The target is an NlpC/P60 family protein from Kocuria: MAGSAQSYKGSPYVWGGTTPGGWDCSGFTQYVYAQNGIDLPRTAAAQGAAGTPTSNPQPGDLVIQNGGGHVGIYLGNGQMISALNPGQGTQVHPVSAMSVDYYATFA

The starting antibody Fv, numbered sequentially along each chain: VH: EVQLVQSGGGLVQPGRSLRLSCTASGFTFRDGDMSWVRQAPGKGLEWVGFIDTTLYGATTEYAASVKGRFTISRDDSKSIAYLQMNSLKTEDTAVYYCTRKENSVTYWGQGTLVTVSS VL: DVVMTQSPLSLPVTPGEPASISCRSSQSLLHVSGINVLDWYLQKPGQSPQLLIYLASNRFSGVPDRFSGSGSGTDFTLKISRVEAEDVGVYYCMQSLDPVIYTFGPGTKVDIK

The two are predicted to dock like this:
Amino acid sequence: MAGSAQSYKGSPYVWGGTTPGGWDCSGFTQYVYAQNGIDLPRTAAAQGAAGTPTSNPQPGDLVIQNGGGHVGIYLGNGQMISALNPGQGTQVHPVSAMSVDYYATFA
Amino acid sequence: EVQLVQSGGGLVQPGRSLRLSCTASGFTFRDGDMSWVRQAPGKGLEWVGFIDTTLYGATTEYAASVKGRFTISRDDSKSIAYLQMNSLKTEDTAVYYCTRKENSVTYWGQGTLVTVSS
Amino acid sequence: DVVMTQSPLSLPVTPGEPASISCRSSQSLLHVSGINVLDWYLQKPGQSPQLLIYLASNRFSGVPDRFSGSGSGTDFTLKISRVEAEDVGVYYCMQSLDPVIYTFGPGTKVDIK
């Protein structure tokens, strides 16, 4: 999960997209999780709601941020990968870059 | 070029069923979701529902006005989206459009008239 | 639920003059990614809706430059700098902040005086 997610660093951000050629934050997580046999719902908020909240996140768990408006994949050590916005694309960045609502696991 | 060609409309009595088809070309059909929108005669546009890709479980969502009566499905091998309409009511009378979002742009079919009348 | 309103609902125009249509939403359409998720469509009589402007201000390919969109958050405007006879029809704004659920404004009917 976490390792395969990092292979998409640099992929462009496209609103409403769900493929490596262009995706939004929840489209990115949908794609990575589908490659690992897990079907996520389409939106960031719904993805968080579908998982189990955890206070001890593991690499590969979802990070829900900005009041349910953003989602990415935890990489460990306070780092995550997410599709941020059209200017930045898909990047590895600290979880502290945005307000964390909670972490969700699908273990 | 993206094309959405619709079929299956007509006149039906209340309580009956009808299935609409939307055949797609000019893009990789299986890579995106499909949606349905309707427009009652002389009225505005109303979202009906959507179906996600098969890769993501082909899950569906519906407007409250049709939930439990309408079912959206897809056949990726034929590049067709379907709208199965059961227990039709007179207020379901509308032109029905299938839609597809590609690169932030929404494409529309030509529309199919469904008339529910005794 | 997001409520969309448009003003005016009916807009009689003289060709060659400017026109302006307002769209308001009950919730901000500014996504945390910085994108305003608001589109504009024209539906000509007897036709399916045609995209004019996507994501608040981007003119779709082939749309004349007399059409422009602006606004952010809850207030958006479509402007036609010089109305032509072919511009008659109903103009709809649409939000899709949840990218799979569409909410349309009630429409603005543009007619020649």
């Amino acid at each position: 999960m976490a390792g395969s997610a990092q292979s998409y660093k640099g992929s462009p951000y496209v609103w409403g997209g769900t493929t490596p050629g262009g995706w939004d934050c929840s489209g990115f997580t949908q794609y990575v999780y589908a490659q690992n046999g897990i079907d996520l719902p389409r939106t960031a908020a719904a993805q968080g709601a579908a998982g189990t909240p955890t206070s001890n996140p593991q690499p590969g768990d979802l990070v829900i941020q900005n009041g349910g408006g953003h989602v990415g994949i935890y990489l460990g050590n306070g780092q995550m990968i997410s599709a941020l916005n059209p200017g930045q694309g898909t990047q590895v960045h600290p979880v502290s870059a945005m307000s964390v609502d909670y972490y969700a696991t699908f273990a | 070029e993206v094309q959405l060609v619709q079929s299956g409309g007509g006149l039906v009595q209340p309580g009956r069923s009808l299935r609409l088809s939307c055949t797609a070309s000019g893009f990789t059909f299986r890579d995106g979701d499909m949606s349905w929108v309707r427009q009652a005669p002389g009225k505005g546009l109303e979202w009906v529902g959507f179906i996600d890709t098969t890769l993501y479980g082909a899950t569906t969502e519906y407007a409250a006005s049709v939930k439990g009566r309408f079912t959206i499905s897809r056949d990726d091998s034929k590049s067709i989206a379907y709208l199965q309409m059961n227990s039709l009511k007179t207020e379901d009378t509308a032109v029905y459009y299938c839609t597809r979002k590609e690169n932030s742009v929404t494409y529309w079919g030509q529309g199919t008239l469904v008339t529910v009348s005794s | 639920d997001v409520v969309m309103t448009q003003s005016p609902l009916s807009l009689p125009v003289t060709p060659g003059e400017p026109a302006s249509i307002s769209c308001r939403s009950s919730q901000s359409l500014l996504h945390v990614s910085g994108i305003n998720v608001l589109d504009w469509y024209l539906q000509k009589p007897g036709q399916s809706p045609q995209l004019l402007i996507y994501l608040a201000s981007n003119r779709f390919s082939g749309v004349p430059d007399r059409f422009s969109g602006s606004g952010s958050g809850t207030d958006f405007t479509l402007k036609i700098s010089r109305v032509e006879a072919e511009d008659v029809g109903v103009y709809y704004c649409m939000q899709s902040l949840d990218p799979v659920i569409y909410t349309f404004g009630p429409g603005t009917k543009v007619d020649i005086k």

Every structure and outcome here is a computed prediction, and no binding has been measured.

Step 1. Light-chain P99 rests against target W15 and R42. What does the swap P99T do?

Result: The score is essentially unchanged, and the starting sequence remains the working design. Threonine keeps both contacts and adds a hydrogen bond to target R42. Elsewhere, the heavy-chain D31 backbone bonds to target T18 and light-chain I35 meets target W15, so extra contacts need not mean a better design.

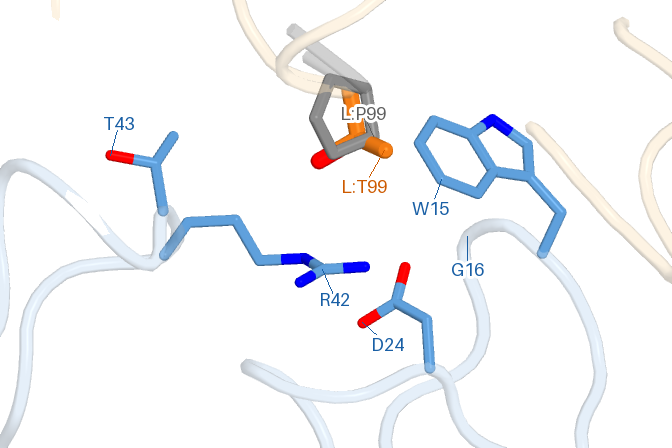
Light-chain P99T, with the old side chain gray, the new one orange, and target residues including W15 and R42 blue. Throughout, dashed lines are the polar contacts of just the one model drawn; the description keeps to bonds found in a majority of the models.

Step 2. Heavy-chain L55 lies against target Y31 and A34, while light-chain H31 contacts target W15 and hydrogen-bonds to the G69 backbone. How do L55I and H31I fare together?

Result: The pair scores level with the working design and is not kept. Heavy-chain I55 only grazes target A34 and D39, and light-chain I31 holds target W15 without the bond. The lost contacts may be dispensable.

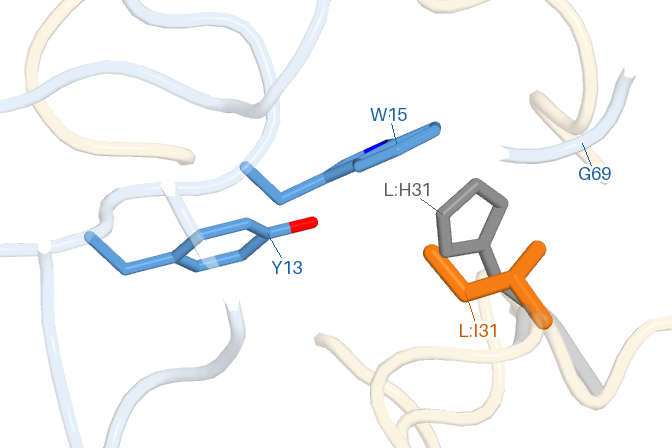
Light-chain H31I beside target Y13, W15 and G69.

Step 3. Heavy-chain Y56 sits against target T18, Q30, Y31 and A34 and bonds to the T18 backbone. Light-chain S96 brushes target W15. What follows from Y56M with S96R?

Result: The predicted effect is negative, and the antibody cannot be placed reliably. Methionine lacks tyrosine's ring and hydroxyl, and arginine may crowd target W15, so either swap could be responsible.

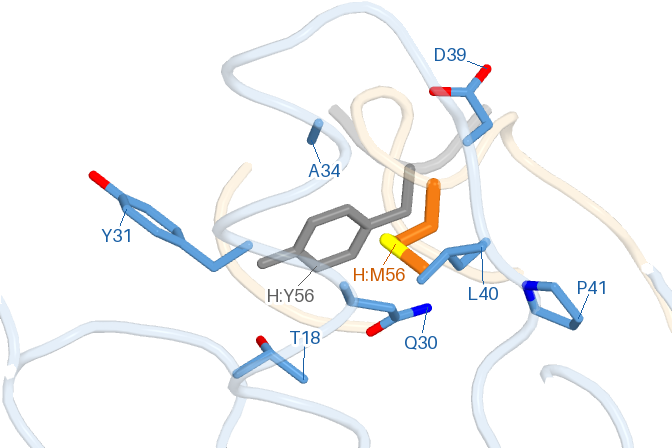
Heavy-chain Y56M, laid onto the earlier design's pose, with target T18, Q30, Y31 and A34.

Step 4. Light-chain S33 hydrogen-bonds to target Y13 and touches both Y13 and N85. What if S33E is combined with light-chain P99Q, replacing the proline beside target W15 and R42?

Result: This variant scores below the working design, with no dependable model of the complex. Glutamate may be too long, or its charge too costly to bury, though the glutamine's share is unknown.

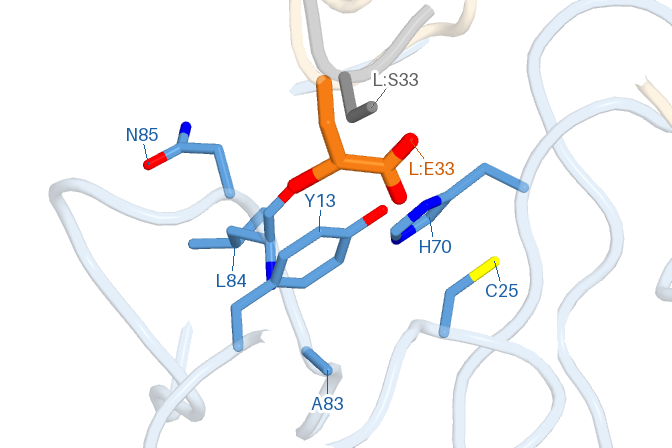
Light-chain S33E with target Y13, H70, L84 and N85.

Step 5. How does light-chain P99Y fare, with an aromatic ring replacing the proline that contacts target W15 and R42?

Result: The predicted effect is neutral, so proline stays. Tyrosine lies against target G16 and R42, while light-chain I35 loses contact with target Y13. Given that threonine is also tolerated, this position seems permissive.

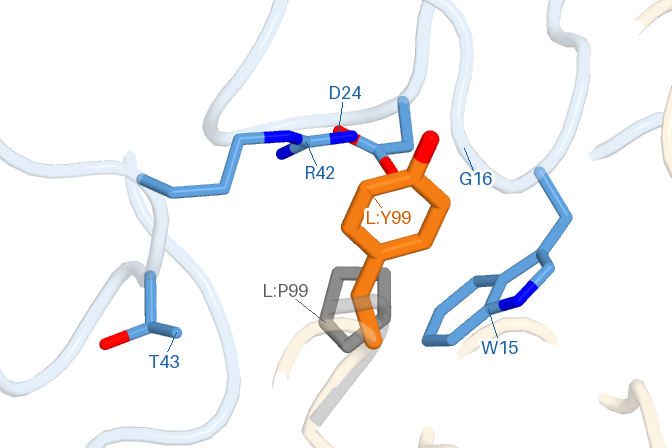
Light-chain P99Y near target W15, G16 and R42.

Step 6. Heavy-chain L55 touches target Y31 and A34, and light-chain S33 sits by target Y13 and N85. What comes of L55V with S33F?

Result: The pair scores below the working design, and its position on the target is uncertain. A similar branched residue is tolerated at heavy-chain 55 in step 2, so suspicion falls on the bulky phenylalanine.

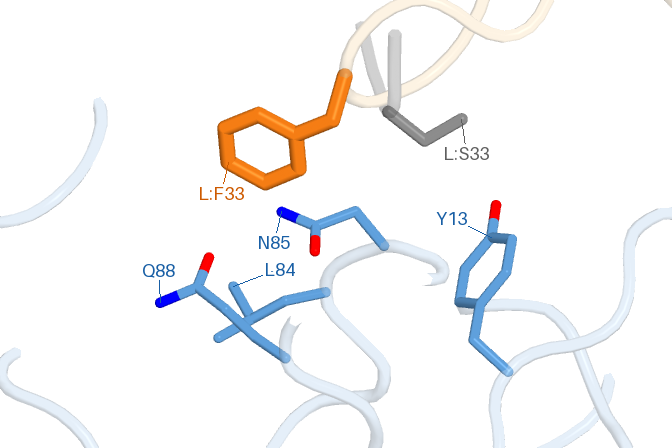
Light-chain S33F, laid onto the earlier design's pose, with target Y13, L84 and N85.

Step 7. Heavy-chain L55 leans on the target helix at Y31 and A34, and light-chain S96 lies at the edge of target W15. What do L55G and S96N do?

Result: The predicted effect is positive, and both swaps enter the working design. Heavy-chain G55 skims target A34 and D39, and light-chain N96 hardly reaches target W15. Light-chain I35 gains contact with that tryptophan as light-chain P99 loses it, and the heavy-chain D31 backbone bonds to target T18. Glycine may let its loop settle differently, but neither swap is isolated, and the same gained contacts bring no benefit in step 1.

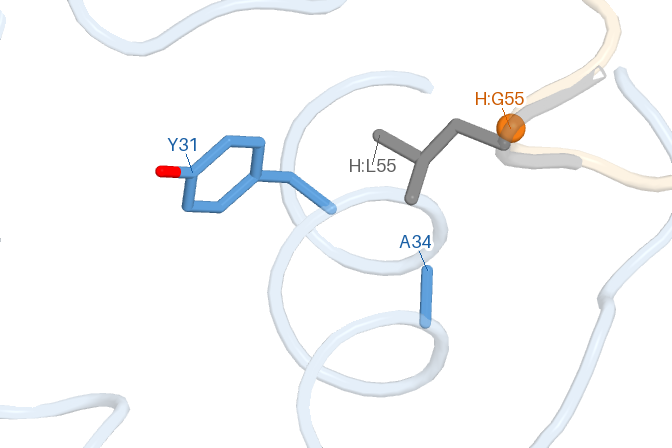
Heavy-chain L55G opposite target Y31 and A34.

Step 8. Heavy-chain K101 makes glancing contact with target W15 and G16. Light-chain S33 bonds to target Y13 and touches N85. How does K101Y with S33A compare?

Result: It scores far above the working design and replaces it. Heavy-chain Y101 presses against target W15 and G16, while light-chain A33 stays against target Y13 and N85 without the hydrogen bond. Target W15 also gains a bond from the light-chain N96 backbone and regains light-chain P99, though light-chain I35 leaves target Y13. A flat ring plausibly suits tryptophan better than a flexible, charged lysine does, but alanine may contribute too.

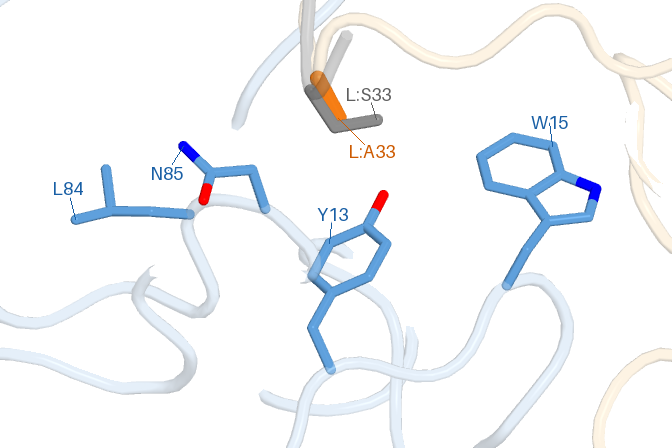
Light-chain S33A among target Y13, W15, L84 and N85.

Step 9. Heavy-chain N103 just reaches target V14, and light-chain V32 nestles against target N66 and G69. What is the effect of N103V with V32N?

Result: The predicted effect is negative. Heavy-chain V103 grazes target W15, and light-chain N32 retains only faint contact with target N66 and G69. That looser fit is a plausible cause, although the swaps are not separated.

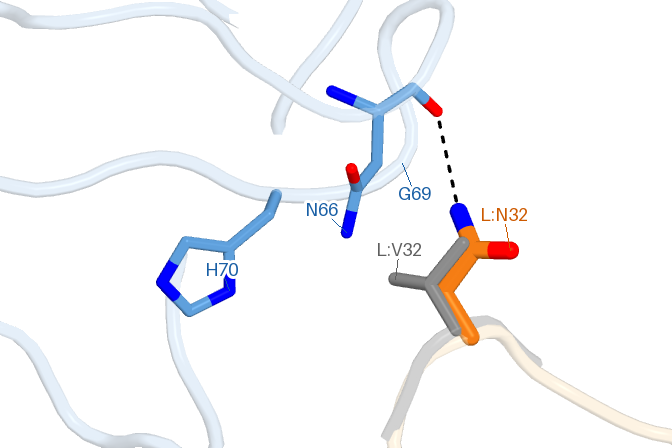
Light-chain V32N beside target N66, G69 and H70.

Step 10. Light-chain L97 has only marginal contact with target W15. What does L97Y do alone?

Result: It scores far below the working design, and no trustworthy complex emerges. Leucine's slim contact does not explain so large a drop; perhaps it supports the shape of its loop, CDR-L3.

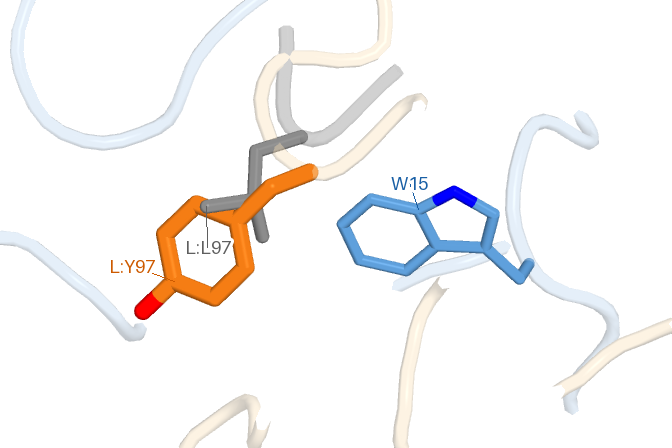
Light-chain L97Y with target W15.

Step 11. Heavy-chain D52 hydrogen-bonds to target Q30. Heavy-chain Y56 bonds to the target T18 backbone and covers T18, Q30, Y31 and A34. How do D52N and Y56W fare?

Result: The predicted effect is strongly negative. Heavy-chain N52 loses its bond and scarcely meets target Q30. Heavy-chain W56 covers the same residues but bonds to the target Q30 backbone instead, and light-chain A33 loses target Y13. The original hydrogen bonds may matter more than ring size, though either swap could dominate.

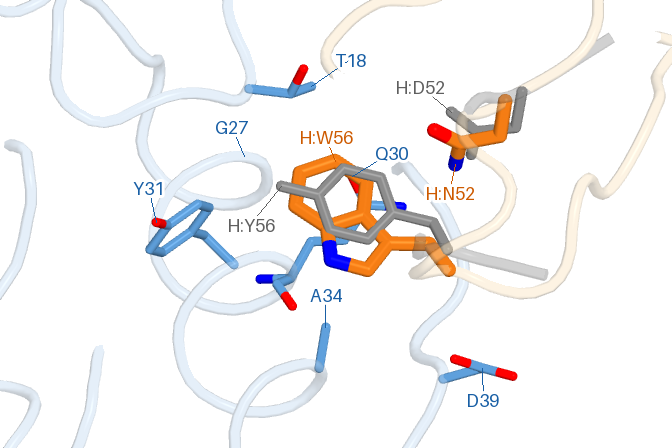
Heavy-chain Y56W and D52N with target T18, Q30, Y31 and A34.

Step 12. Light-chain A33 tucks against target Y13 and N85. What happens with A33Y?

Result: The variant scores far below the working design and has no reliable placement. This single swap suggests that the site lacks room for a ring, in line with phenylalanine in step 6.

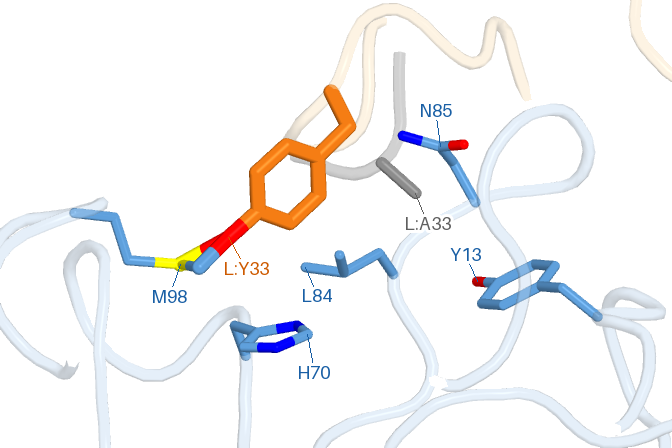
Light-chain A33Y among target Y13, H70, L84 and N85.

Step 13. Light-chain L97 brushes target W15, and light-chain V100 now only skims target R42. What do L97F and V100L bring?

Result: Their predicted effect is strongly negative, leaving the new contacts unresolved. The drop echoes step 10 and may again reflect the loss of leucine, though V100L cannot be cleared.

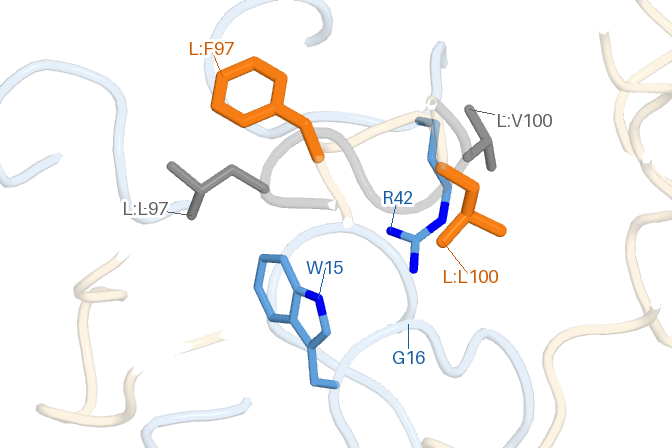
Light-chain V100L and L97F, laid onto the earlier design's pose, with target W15, G16 and R42.

Step 14. What if light-chain A33, against target Y13 and N85, takes a flexible, nonpolar side chain through A33M?

Result: Methionine scores far below alanine, and the modelled complex is unreliable. Since a flexible chain fails much as a ring does, size is the likely constraint.

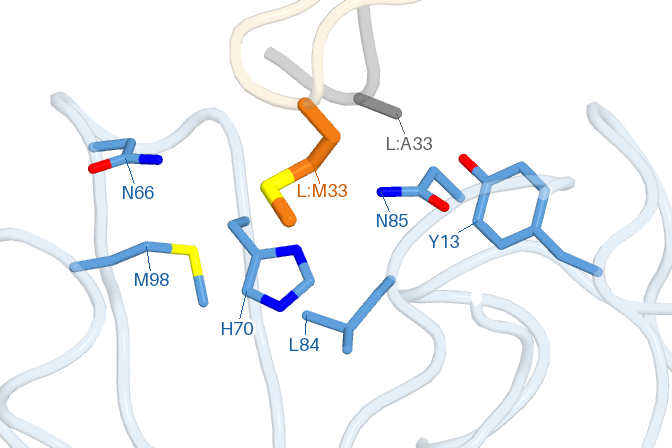
Light-chain A33M near target Y13, H70, L84 and N85.

Step 15. Heavy-chain S104 hydrogen-bonds to the backbone of target W15, and light-chain V37 rests on the same residue. How does S104V with V37G compare?

Result: The pair scores far below the working design. Both new residues hardly touch target W15, light-chain V32 loses target G69, and light-chain P99 loses target R42. Valine has no hydroxyl and glycine no side chain, so each may loosen the hold on the tryptophan.

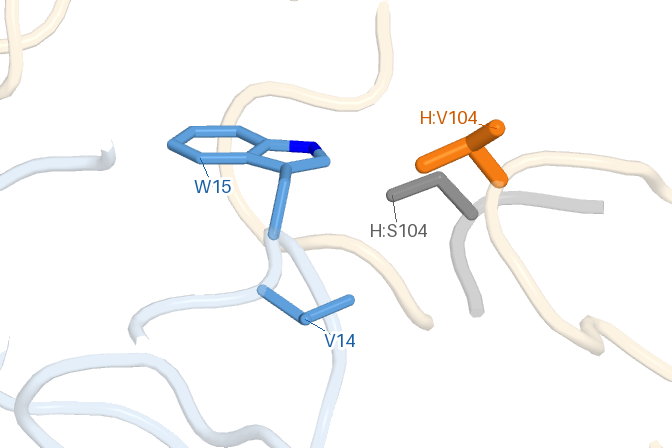
Heavy-chain S104V beside target V14 and W15.

Step 16. Heavy-chain Y56 spans target T18, Q30, Y31 and A34, while heavy-chain Y101 covers target W15 and G16. What do Y56R and Y101I do?

Result: The predicted effect is strongly negative, with no credible docked arrangement. Losing a flat aromatic surface at either patch could account for it.

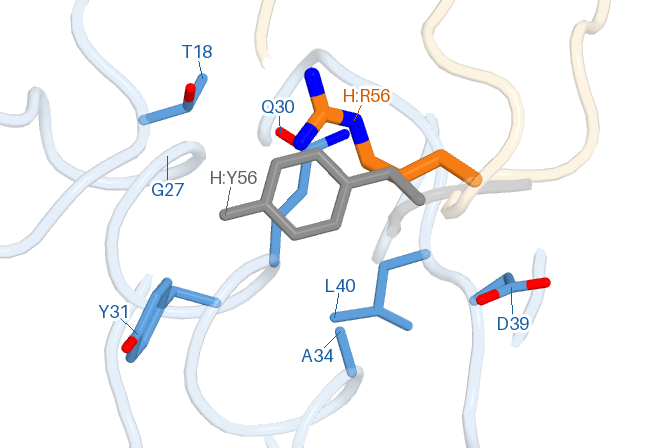
Heavy-chain Y56R with target T18, Q30, Y31 and D39.

Step 17. Light-chain H31 contacts target W15 and bonds to the G69 backbone, and light-chain L97 grazes target W15. What follows from H31F with L97I?

Result: The variant scores far below the working design, and its contacts cannot be read with confidence. Step 2 loses the histidine's bond without evident cost, which points toward L97I, although phenylalanine could also fit poorly.

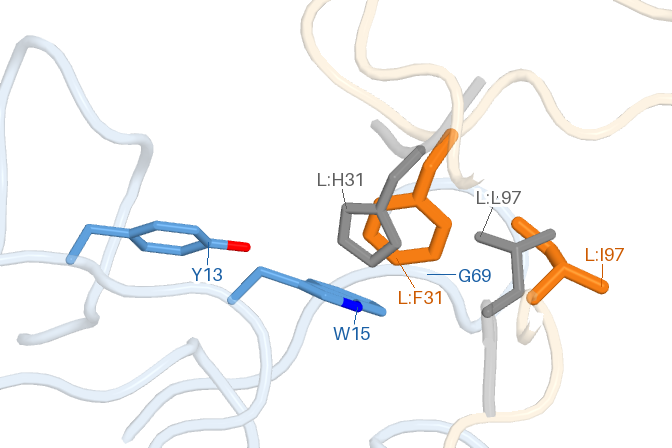
Light-chain H31F and L97I, laid onto the earlier design's pose, with target Y13, W15 and G69.

Step 18. Heavy-chain N103 lies just within reach of target V14. What does N103L do?

Result: It scores above the working design and is kept. Leucine only brushes target V14 and W15, and light-chain A33 loses target Y13, so the contacts do not explain the gain. A nonpolar residue may suit these nonpolar neighbours; if so, the drop with valine in step 9 could stem from its different shape or from the accompanying light-chain V32N.

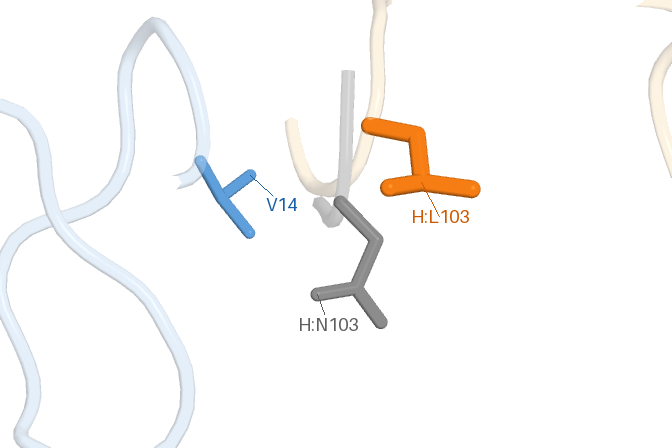
Heavy-chain N103L next to target V14.

The best design overall scores far above the start and has a confidently predicted interface. It carries heavy-chain L55G, K101Y and N103L with light-chain S33A and S96N: VH: EVQLVQSGGGLVQPGRSLRLSCTASGFTFRDGDMSWVRQAPGKGLEWVGFIDTTGYGATTEYAASVKGRFTISRDDSKSIAYLQMNSLKTEDTAVYYCTRYELSVTYWGQGTLVTVSS VL: DVVMTQSPLSLPVTPGEPASISCRSSQSLLHVAGINVLDWYLQKPGQSPQLLIYLASNRFSGVPDRFSGSGSGTDFTLKISRVEAEDVGVYYCMQNLDPVIYTFGPGTKVDIK

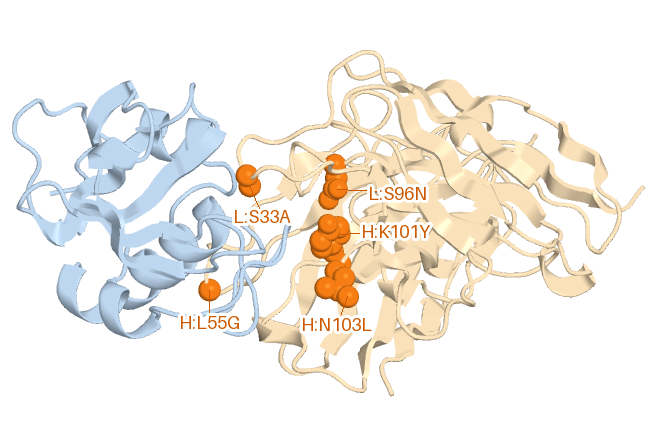
The whole final complex, with the target pale blue, the binder pale orange, and side chains that differ from the start as orange spheres.

The predictions favor a binder that surrounds target W15 with aromatic and nonpolar side chains. Here these are heavy-chain Y101 and light-chain H31, I35, V37, L55 and P99, joined by a backbone hydrogen bond from light-chain N96. At a second patch, around target T18 and the helix bearing Q30, Y31 and A34, they favor tyrosine at heavy-chain 56 and aspartate at heavy-chain 52, both making hydrogen bonds. Neighbouring heavy-chain 55 needs no side chain at all.

They also favor a very small residue at light-chain 33 by target N85, valine at light-chain 32 against target N66 and G69, and leucine at light-chain 97 and heavy-chain 103, even though those leucines make little contact. Light-chain 99 is more forgiving, accepting proline, threonine or tyrosine in the starting design.

The clearest things to avoid are bulk at light-chain 33 and an aromatic ring at light-chain 97. Paired swaps also argue, less specifically, against replacing heavy-chain D52, Y56 or Y101, or removing the heavy-chain S104 hydroxyl together with the light-chain V37 side chain.